Our target was a DUF3848 domain-containing protein from Actinomyces, with this sequence: MMKARLIKLHETLFAEMAKTLTPEEIGRLGEEDARGLVARVYSELELRVGKRLCAALSDAEIEEFGDIIDDPESGEIASAVWLEAHCPNYREIVDNTMAEVIEETVEVIAALLRVGVTAAGAPEAVSES

The starting design was an 85-residue minibinder: KRRSVEEKLFSLYSEEDKEVLRKLWEEFSEVAMKIYWKYLKKLAGSKSAEEVEEIIKELREELVREFEKYEKERSEVVEEIKKSR

This is the structural model for those sequences.
């Protein structure tokens, strides 16, 4: 389930970059910048989704789910079926969180490119993230 | 206990408990990143909204193909693990 969302993550992030940045600004990104961007979106998405799903589940449900994901015979489908039954809005949580993370991340990158795009300018406020 | 499961819930998207499955995911993730970078370079040269839409469509199609290849490979590995038990 979540692994299928990787395609949507890449597509959504790509579309947001295309909407927010000019081709010239995109052209200033090196491969390592692009890798870092994708990695950050992915990591932040996992963190937020995990917390939001956990908050939606009872203690008993958390124990049961822990047993499912600890079983190496369980596939991604088994986990998704369980989540669908116990958190029917989990897809909405994932999709909304993805949009949030991507919009925030691209906004930060756009701001950094406008201020420090020449590499001579350092980001003025690192803690604004 | 809740925090431990919370960490597992947030890793649900990408992590595998078995090393062989995790390496397979990492290989796919690297392919996806190379595809993403290839299309970012194309996007940097784009001149119109129509060109951007075509680039996004091609990106998605290539990612879908590689993901389907990954899913098939993962299923085969999972079946091998089951036969070992």
């Amino acid at each position: 389930m979540m692994k299928a969302r990787l395609i949507k993550l890449h597509e959504t992030l790509f579309a947001e970059m295309a909407k927010t940045l000019t081709p010239e600004e995109i052209g200033r990104l090196g491969e390592e910048d692009a890798r870092g961007l994708v990695a950050r979106v992915y990591s932040e998405l996992e963190l937020r989704v995990g917390k939001r799903l956990c908050a939606a589940l009872s203690d008993a449900e958390i124990e049961e789910f822990g047993d499912i994901i600890d079983d190496p015979e369980s596939g991604e489908i088994a986990s998704a079926v369980w989540l669908e039954a116990h958190c029917p809005n989990y897809r909405e949580i994932v999709d909304n969180t993805m949009a949030e993370v991507i919009e925030e991340t691209v906004e930060v990158i756009a701001a950094l490119l406008r201020v420090g795009v020449t590499a001579a300018g350092a980001p003025e406020a690192v803690s604004e993230s | 206990k809740r925090r431990s499961v919370e960490e597992k819930l947030f890793s649900l998207y990408s992590e595998e408990d078995k090393e062989v499955l995790r390496k397979l995911w990492e290989e796919f993730s690297e392919v996806a990143m190379k595809i993403y970078w290839k299309y970012l370079k194309k996007l940097a040269g784009s001149k119109s909204a129509e060109e951007v839409e075509e680039i996004i469509k091609e990106l998605r199609e290539e990612l879908v193909r590689e993901f389907e290849k990954y899913e098939k490979e993962r299923s085969e590995v999972v079946e091998e693990i089951k036969k070992s038990r």

Let's begin with the site. The binder's second and third helices lay against a helical surface of the target, where hydrophobic Leu6, Ile7, Phe14, Ile26 and Val38 sat among polar His10, Glu11 and Arg35. Its first helix reached a separate patch, around target Cys54 and Ile62. Every structure and binding outcome here was computed, and none was measured. Each mutant was made from the best design so far, which I'll call the working design.

## Arg2 to Gly, Met33 to Leu

In the binder's first helix, Arg2 formed a salt bridge with target Asp59 and touched Ile62. In its second, Met33 lay against target Ala34, Arg35 and Val38. This mutant's predicted affinity stayed about level with the working design, so it was set aside. Gly2 had no stable contact, Leu33 kept target Arg35 and Val38, and the binder shifted, shedding other first-helix contacts. That suggested the salt bridge was dispensable.

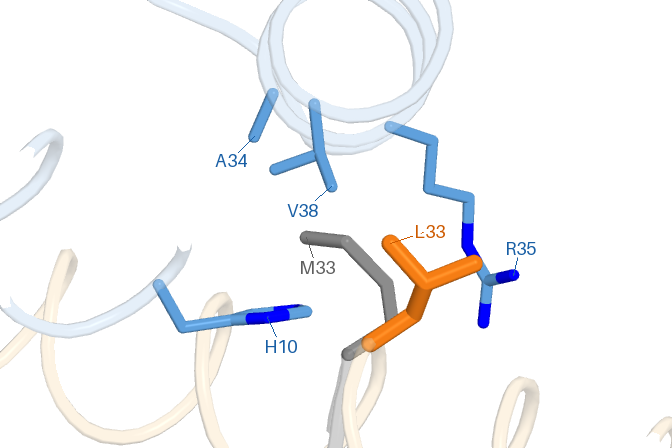
Met33 to Leu, with the old side chain in gray, the new one in orange, and target His10, Ala34, Arg35 and Val38 in blue. Here and below, any dashes link polar atoms that lie close in one sampled model; a bond that most other predictions lack is treated as absent in the text.

## Ala32 to Ser, Ile55 to Val

Binder Ala32, in the second helix, grazed target His10, while Ile55, in the third, rested on target Phe14. After these mutations, the binder showed a large predicted loss in affinity. Both new side chains touched those same partners, so the contacts explained little. A partly buried hydroxyl or thinner packing may have been costly.

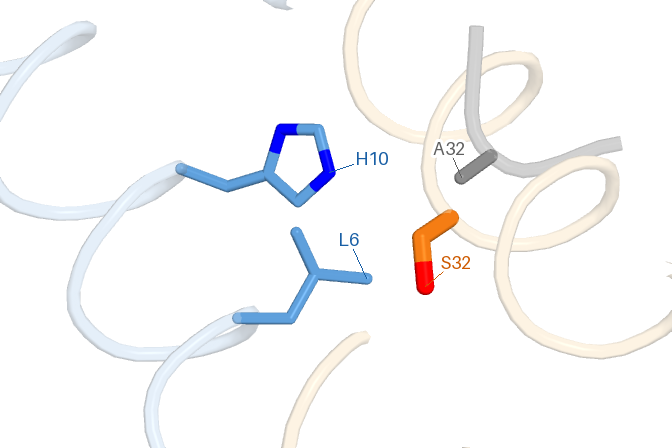
Ala32 to Ser, beside target Leu6 and His10.

## Leu9 to Trp, Lys82 to His

The binder's first-helix Leu9 sat against target Leu53, Cys54 and Phe65; its third-helix Lys82 had no regular partner. With these mutations, the modelled hold on the target was essentially unchanged. The binder shifted, with Trp9 meeting target Asp71 and His82 brushing target Glu73. Apparently the first helix's original packing mattered little.

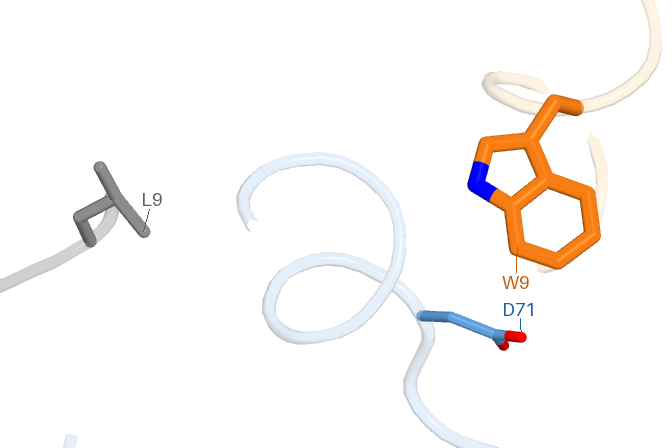
Leu9 to Trp near target Asp71, with the old binder laid onto the new pose.

## Leu43 to Pro, Arg60 to Asp

Binder Leu43, in the second helix, touched target Phe14, Ala18 and Ile26, and Arg60, in the third, made a salt bridge with target Glu11. The mutant's predicted affinity sank far below the working design's. It could not be placed reliably, leaving no contacts to interpret. Proline may have disrupted the helix, and aspartate may have repelled target Glu11.

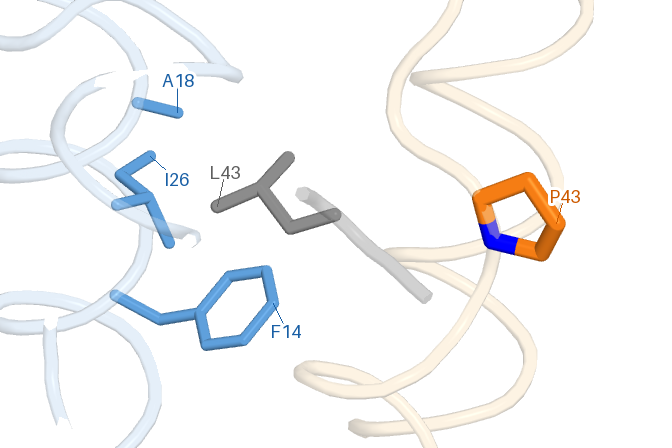
Leu43 to Pro, laid onto the earlier pose beside target Phe14, Ala18 and Ile26.

## Arg2 to Asn, Phe10 to Glu

Both mutations fell in the binder's first helix, where Arg2 paired with target Asp59 and Phe10 lay on target Glu46, Leu47 and Gly50. Afterwards, the binder showed a predicted gain in affinity, and this became the working design. Neither new residue had a lasting target contact. The binder shifted, losing further first-helix contacts and bringing its Leu21 onto target Pro72 and its Lys82 onto target Glu73. Perhaps releasing that helix let the other two settle better, though neither mutation could be credited alone.

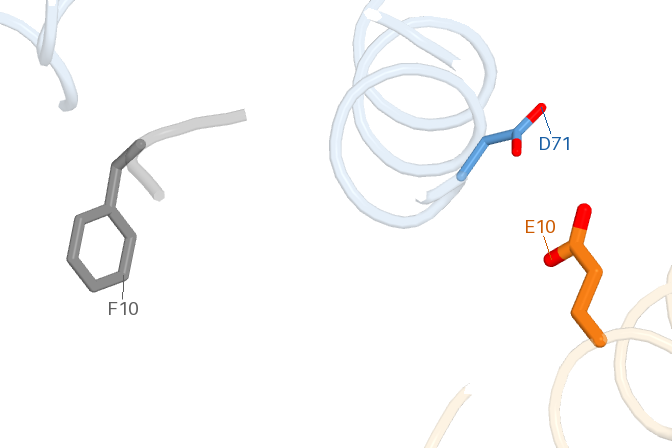
Phe10 to Glu, with target Asp71 and the old binder laid onto the new pose.

## Arg3 to Lys, Leu63 to Val

Binder Arg3, in the first helix, had no stable partner, whereas Leu63, in the third, touched target Ile7 and His10. With these mutations, the predicted hold loosened sharply. Lys3 remained free, Val63 reached only target Ile7, and binder Tyr36 lost its hydrogen bond to the backbone of target Phe14. Valine, shorter and less suited to a helix, seemed the likelier cause.

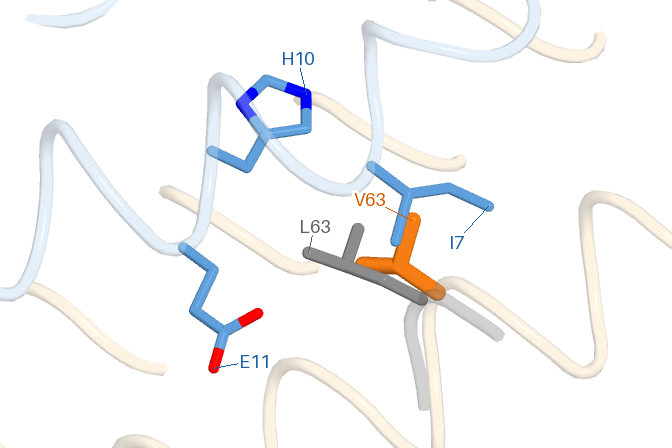
Leu63 to Val, facing target Ile7, His10 and Glu11.

## Ser29 to Val, Ile56 to Leu

The binder's second-helix Ser29 just reached target Leu6, and its third-helix Ile56 touched target Phe14 and Ala15. Computed affinity stayed roughly level, and the working design stood. Val29 still only skimmed target Leu6, while Leu56 kept target Phe14, probably the more useful of that position's contacts.

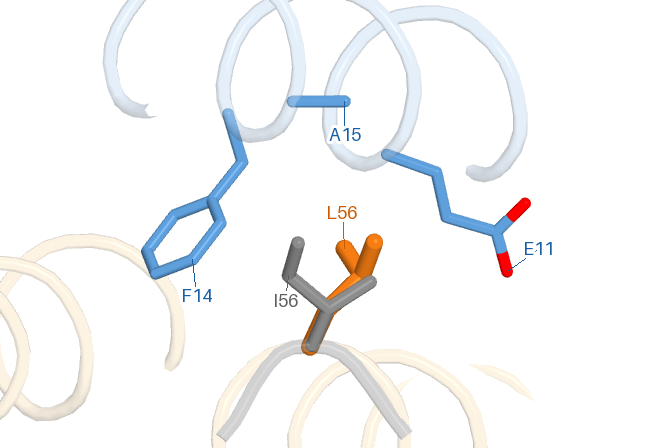
Ile56 to Leu, beside target Glu11, Phe14 and Ala15.

## Ala44 to Asn, Leu63 to Trp

Binder Ala44, in the second helix, sat against target Ile26, and binder Leu63 against target Ile7 and His10. These mutations brought a large predicted loss in affinity. No dependable bound arrangement emerged. Tryptophan may have been too bulky, or polar asparagine a poor neighbour for isoleucine.

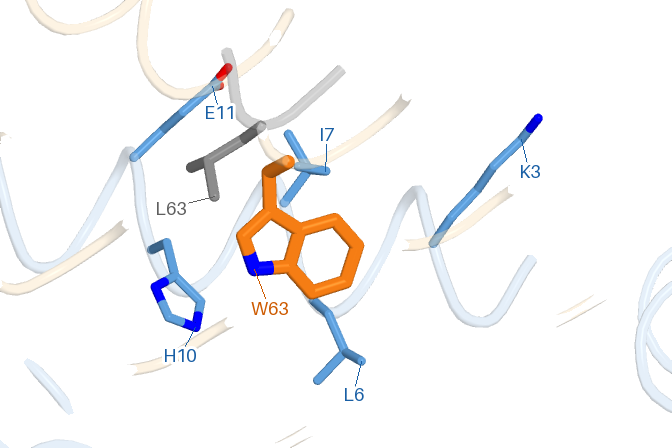
Leu63 to Trp, with target Lys3, Leu6, Ile7, His10 and Glu11.

## Arg3 to Lys, Val64 to Ile

Binder Arg3 made no consistent contact, and Val64, in the third helix, only grazed target Ile7. With this pair, the expected hold was about the same, and neither was kept. Lys3 stayed free and Ile64 settled onto target Ile7, perhaps offset by binder Phe67 leaving target Ala4. Tolerance of Lys3 here strengthened the earlier suspicion of Val63.

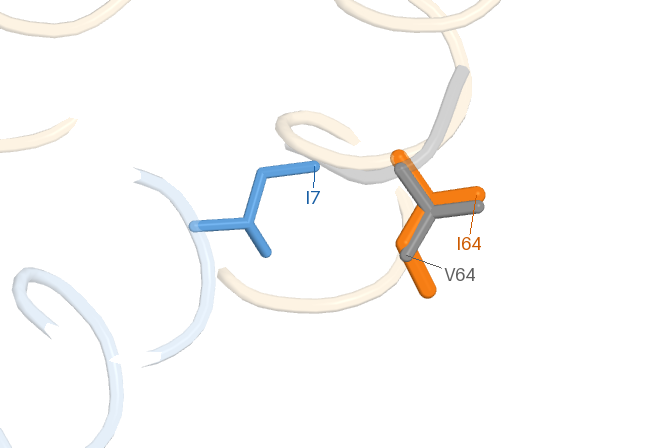
Val64 to Ile, next to target Ile7.

## Ala32 to Leu, Tyr36 to Phe

In the binder's second helix, Ala32 scarcely reached target His10. Binder Tyr36 lay among target His10, Leu13, Phe14, Met17 and Val38, hydrogen bonding to the Phe14 backbone. This mutant's predicted affinity rose above the working design's, and both mutations were carried forward.

Leu32 now spanned target Leu6, Ile7 and His10. Phe36 gave up the hydrogen bond and target Met17 but gained target Ala34. Fuller hydrophobic packing plausibly outweighed the lost bond, which would also fit the poor result with small, polar Ser32, although neither mutation was tested alone.

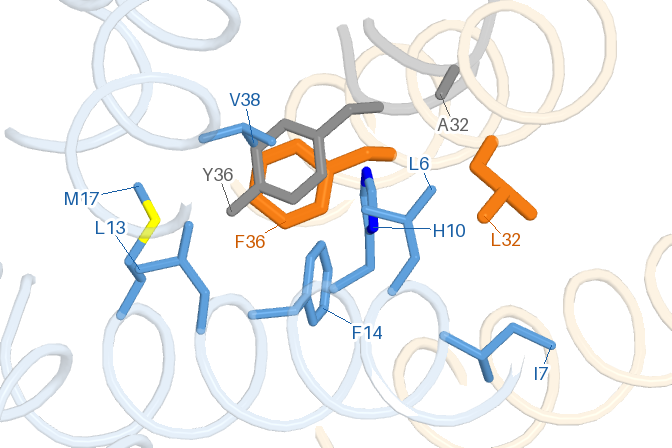
Tyr36 to Phe and Ala32 to Leu, among target Leu6, Ile7, His10, Leu13, Phe14, Met17 and Val38.

## Met33 to Leu, Trp37 to Leu

On that same binder helix, Met33 touched target Ala34, Arg35 and Val38, while Trp37 covered target Leu29, Gly30, Glu31 and Ala34. After these mutations, the binder showed a steep drop in computed affinity. Leu33 lost target Val38, and Leu37 fell short of the target loop at Leu29 and Gly30. Since Leu33 had been tolerated in an earlier background, losing the broad tryptophan ring was the more probable cause.

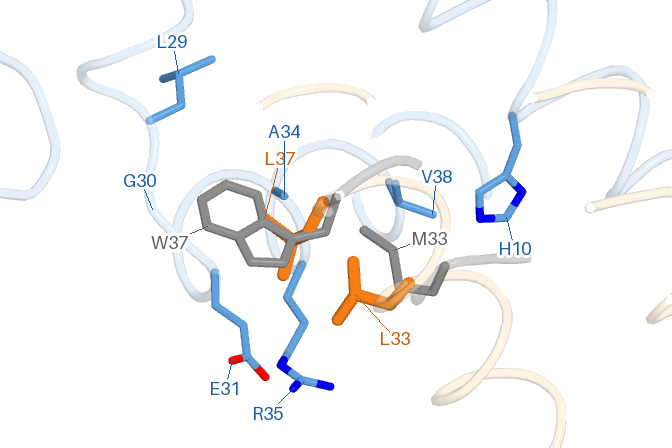
Trp37 to Leu and Met33 to Leu, with target Leu29, Gly30, Glu31, Ala34, Arg35 and Val38.

## Tyr39 to Lys, Arg60 to Ala

The binder's second-helix Tyr39 leaned on target Phe14, and its Arg60 on target Glu11. With both replaced, the predicted hold hardly moved, and the working design remained. Lys39 still touched target Phe14, presumably through its hydrocarbon stem, while Ala60 only brushed target Glu11. Neither original side chain appeared essential.

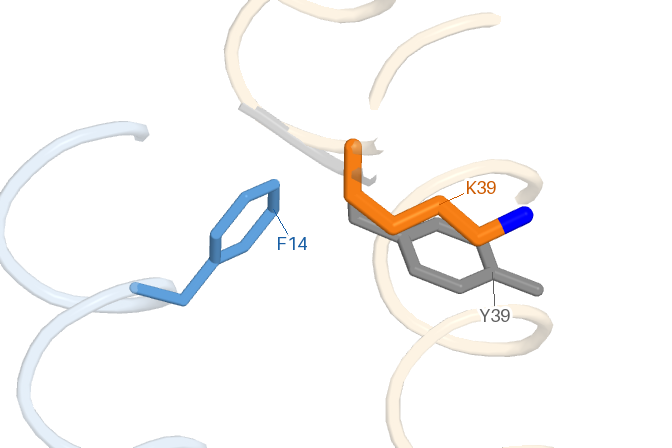
Tyr39 to Lys, beside target Phe14.

## Tyr39 to Asn, Phe67 to Leu

Binder Tyr39 touched target Phe14, and Phe67, in the third helix, touched target Ile7. The mutant's expected affinity stayed close to the working design's, and it was not adopted. Both smaller residues kept those partners, suggesting that neither position needed a ring.

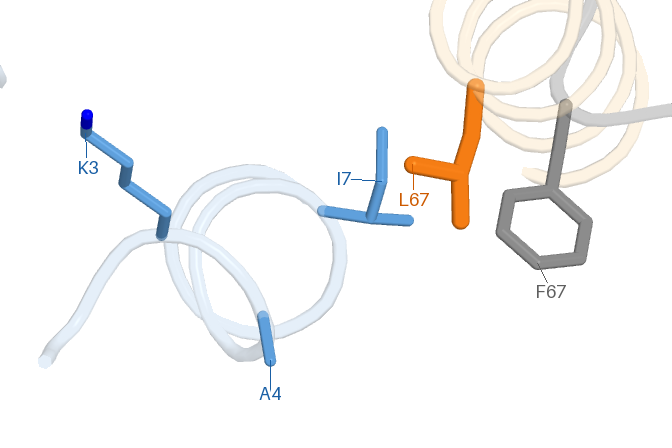
Phe67 to Leu, near target Lys3, Ala4 and Ile7.

## Phe36 to Tyr, Leu59 to Met

Binder Phe36 sat among target His10, Leu13, Phe14, Ala34 and Val38, and Leu59 met target Phe14 from the binder's third helix. After these mutations, the binder showed a large modelled loss in affinity. Met59 kept its partner, but Tyr36 lost target His10 and Ala34 without recovering its hydrogen bond, and binder Leu32 left target Ile7. The hydroxyl may have fitted poorly alongside Leu32, though flexible methionine could also have contributed.

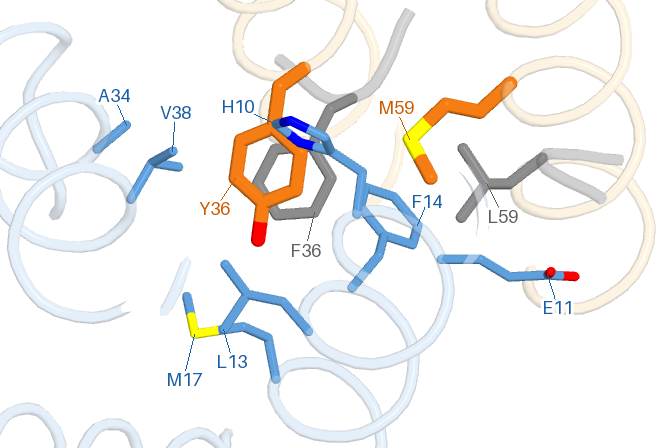
Phe36 to Tyr and Leu59 to Met, around target His10, Leu13, Phe14, Ala34 and Val38.

## Phe36 to Val, Leu59 to Trp

Binder Phe36 and Leu59 shared target Phe14, with Phe36 also reaching from target His10 across to Val38. With these replacements, the predicted hold loosened greatly. Val36 retained only target Phe14 and Val38, Trp59 spread over target His10, Glu11 and Phe14, and the binder shifted, pulling its Trp25 off target Lys3 and Leu6. A cavity beside an oversized ring could explain this.

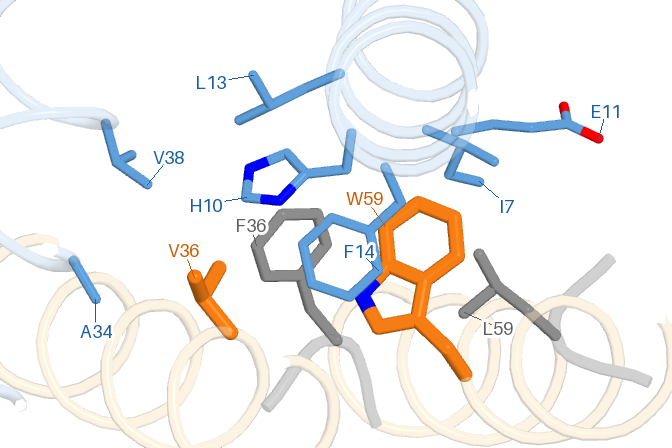
Phe36 to Val and Leu59 to Trp, with target His10, Glu11, Leu13, Phe14 and Val38.

## Tyr39 to Arg, Leu59 to Ala

Binder Tyr39 and Leu59 both rested on target Phe14. This mutant's computed affinity fell far below the working design's. Arg39 kept that contact, Ala59 lost it, and binder Leu32 slipped from target Ile7. Because position 39 had accepted lysine and asparagine, the gap left by alanine seemed the better explanation.

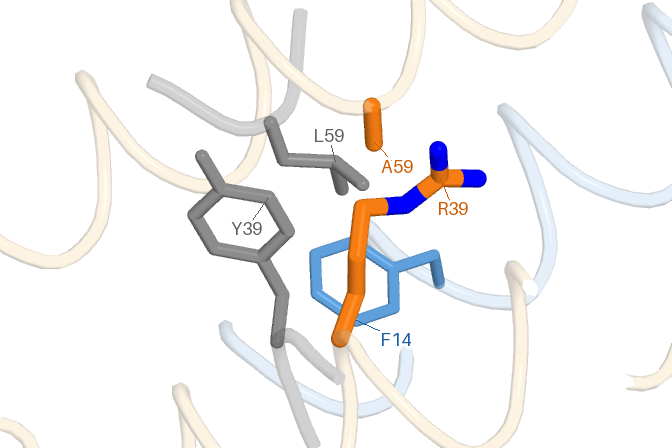
Tyr39 to Arg and Leu59 to Ala, around target Phe14.

## What the target wanted

The best design overall carried Arg2 to Asn, Phe10 to Glu, Ala32 to Leu and Tyr36 to Phe. It had a confidently modelled interface and was predicted to bind better than the start.

Here is its sequence: KNRSVEEKLESLYSEEDKEVLRKLWEEFSEVLMKIFWKYLKKLAGSKSAEEVEEIIKELREELVREFEKYEKERSEVVEEIKKSR

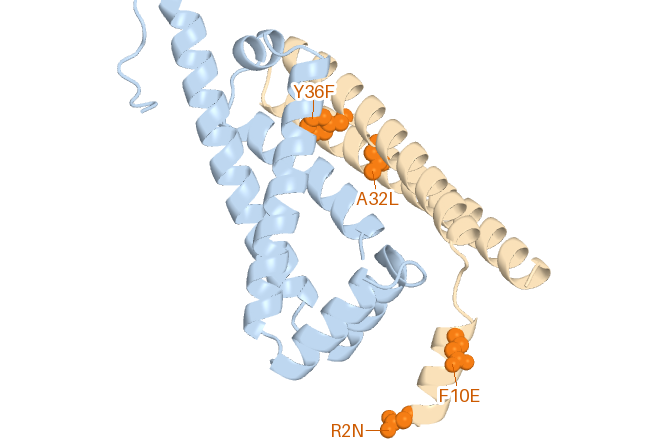
The final complex, with the target in pale blue, the binder in pale orange and the mutated side chains as orange spheres.

The predictions favored a hydrophobic face built from the binder's second and third helices. At its centre, they preferred leucine at 32, against target Leu6, Ile7 and His10, together with phenylalanine at 36, between target Phe14 and Val38. They also favored a broad tryptophan at binder position 37, over the target loop, and medium-sized aliphatic residues around target Phe14, namely binder Leu43, Ile55 and Leu59, with Leu63 nearby.

Binder positions 39, 60 and 67 were more forgiving, and the first helix's original contacts appeared dispensable. Because mutations came in pairs, the warnings remain inferences, but the predictions argued against proline in the second helix, small polar residues at 32 or 44, shrinking the rings at 36 or 37, and replacing the leucines at 59 or 63 with either smaller or bulkier side chains.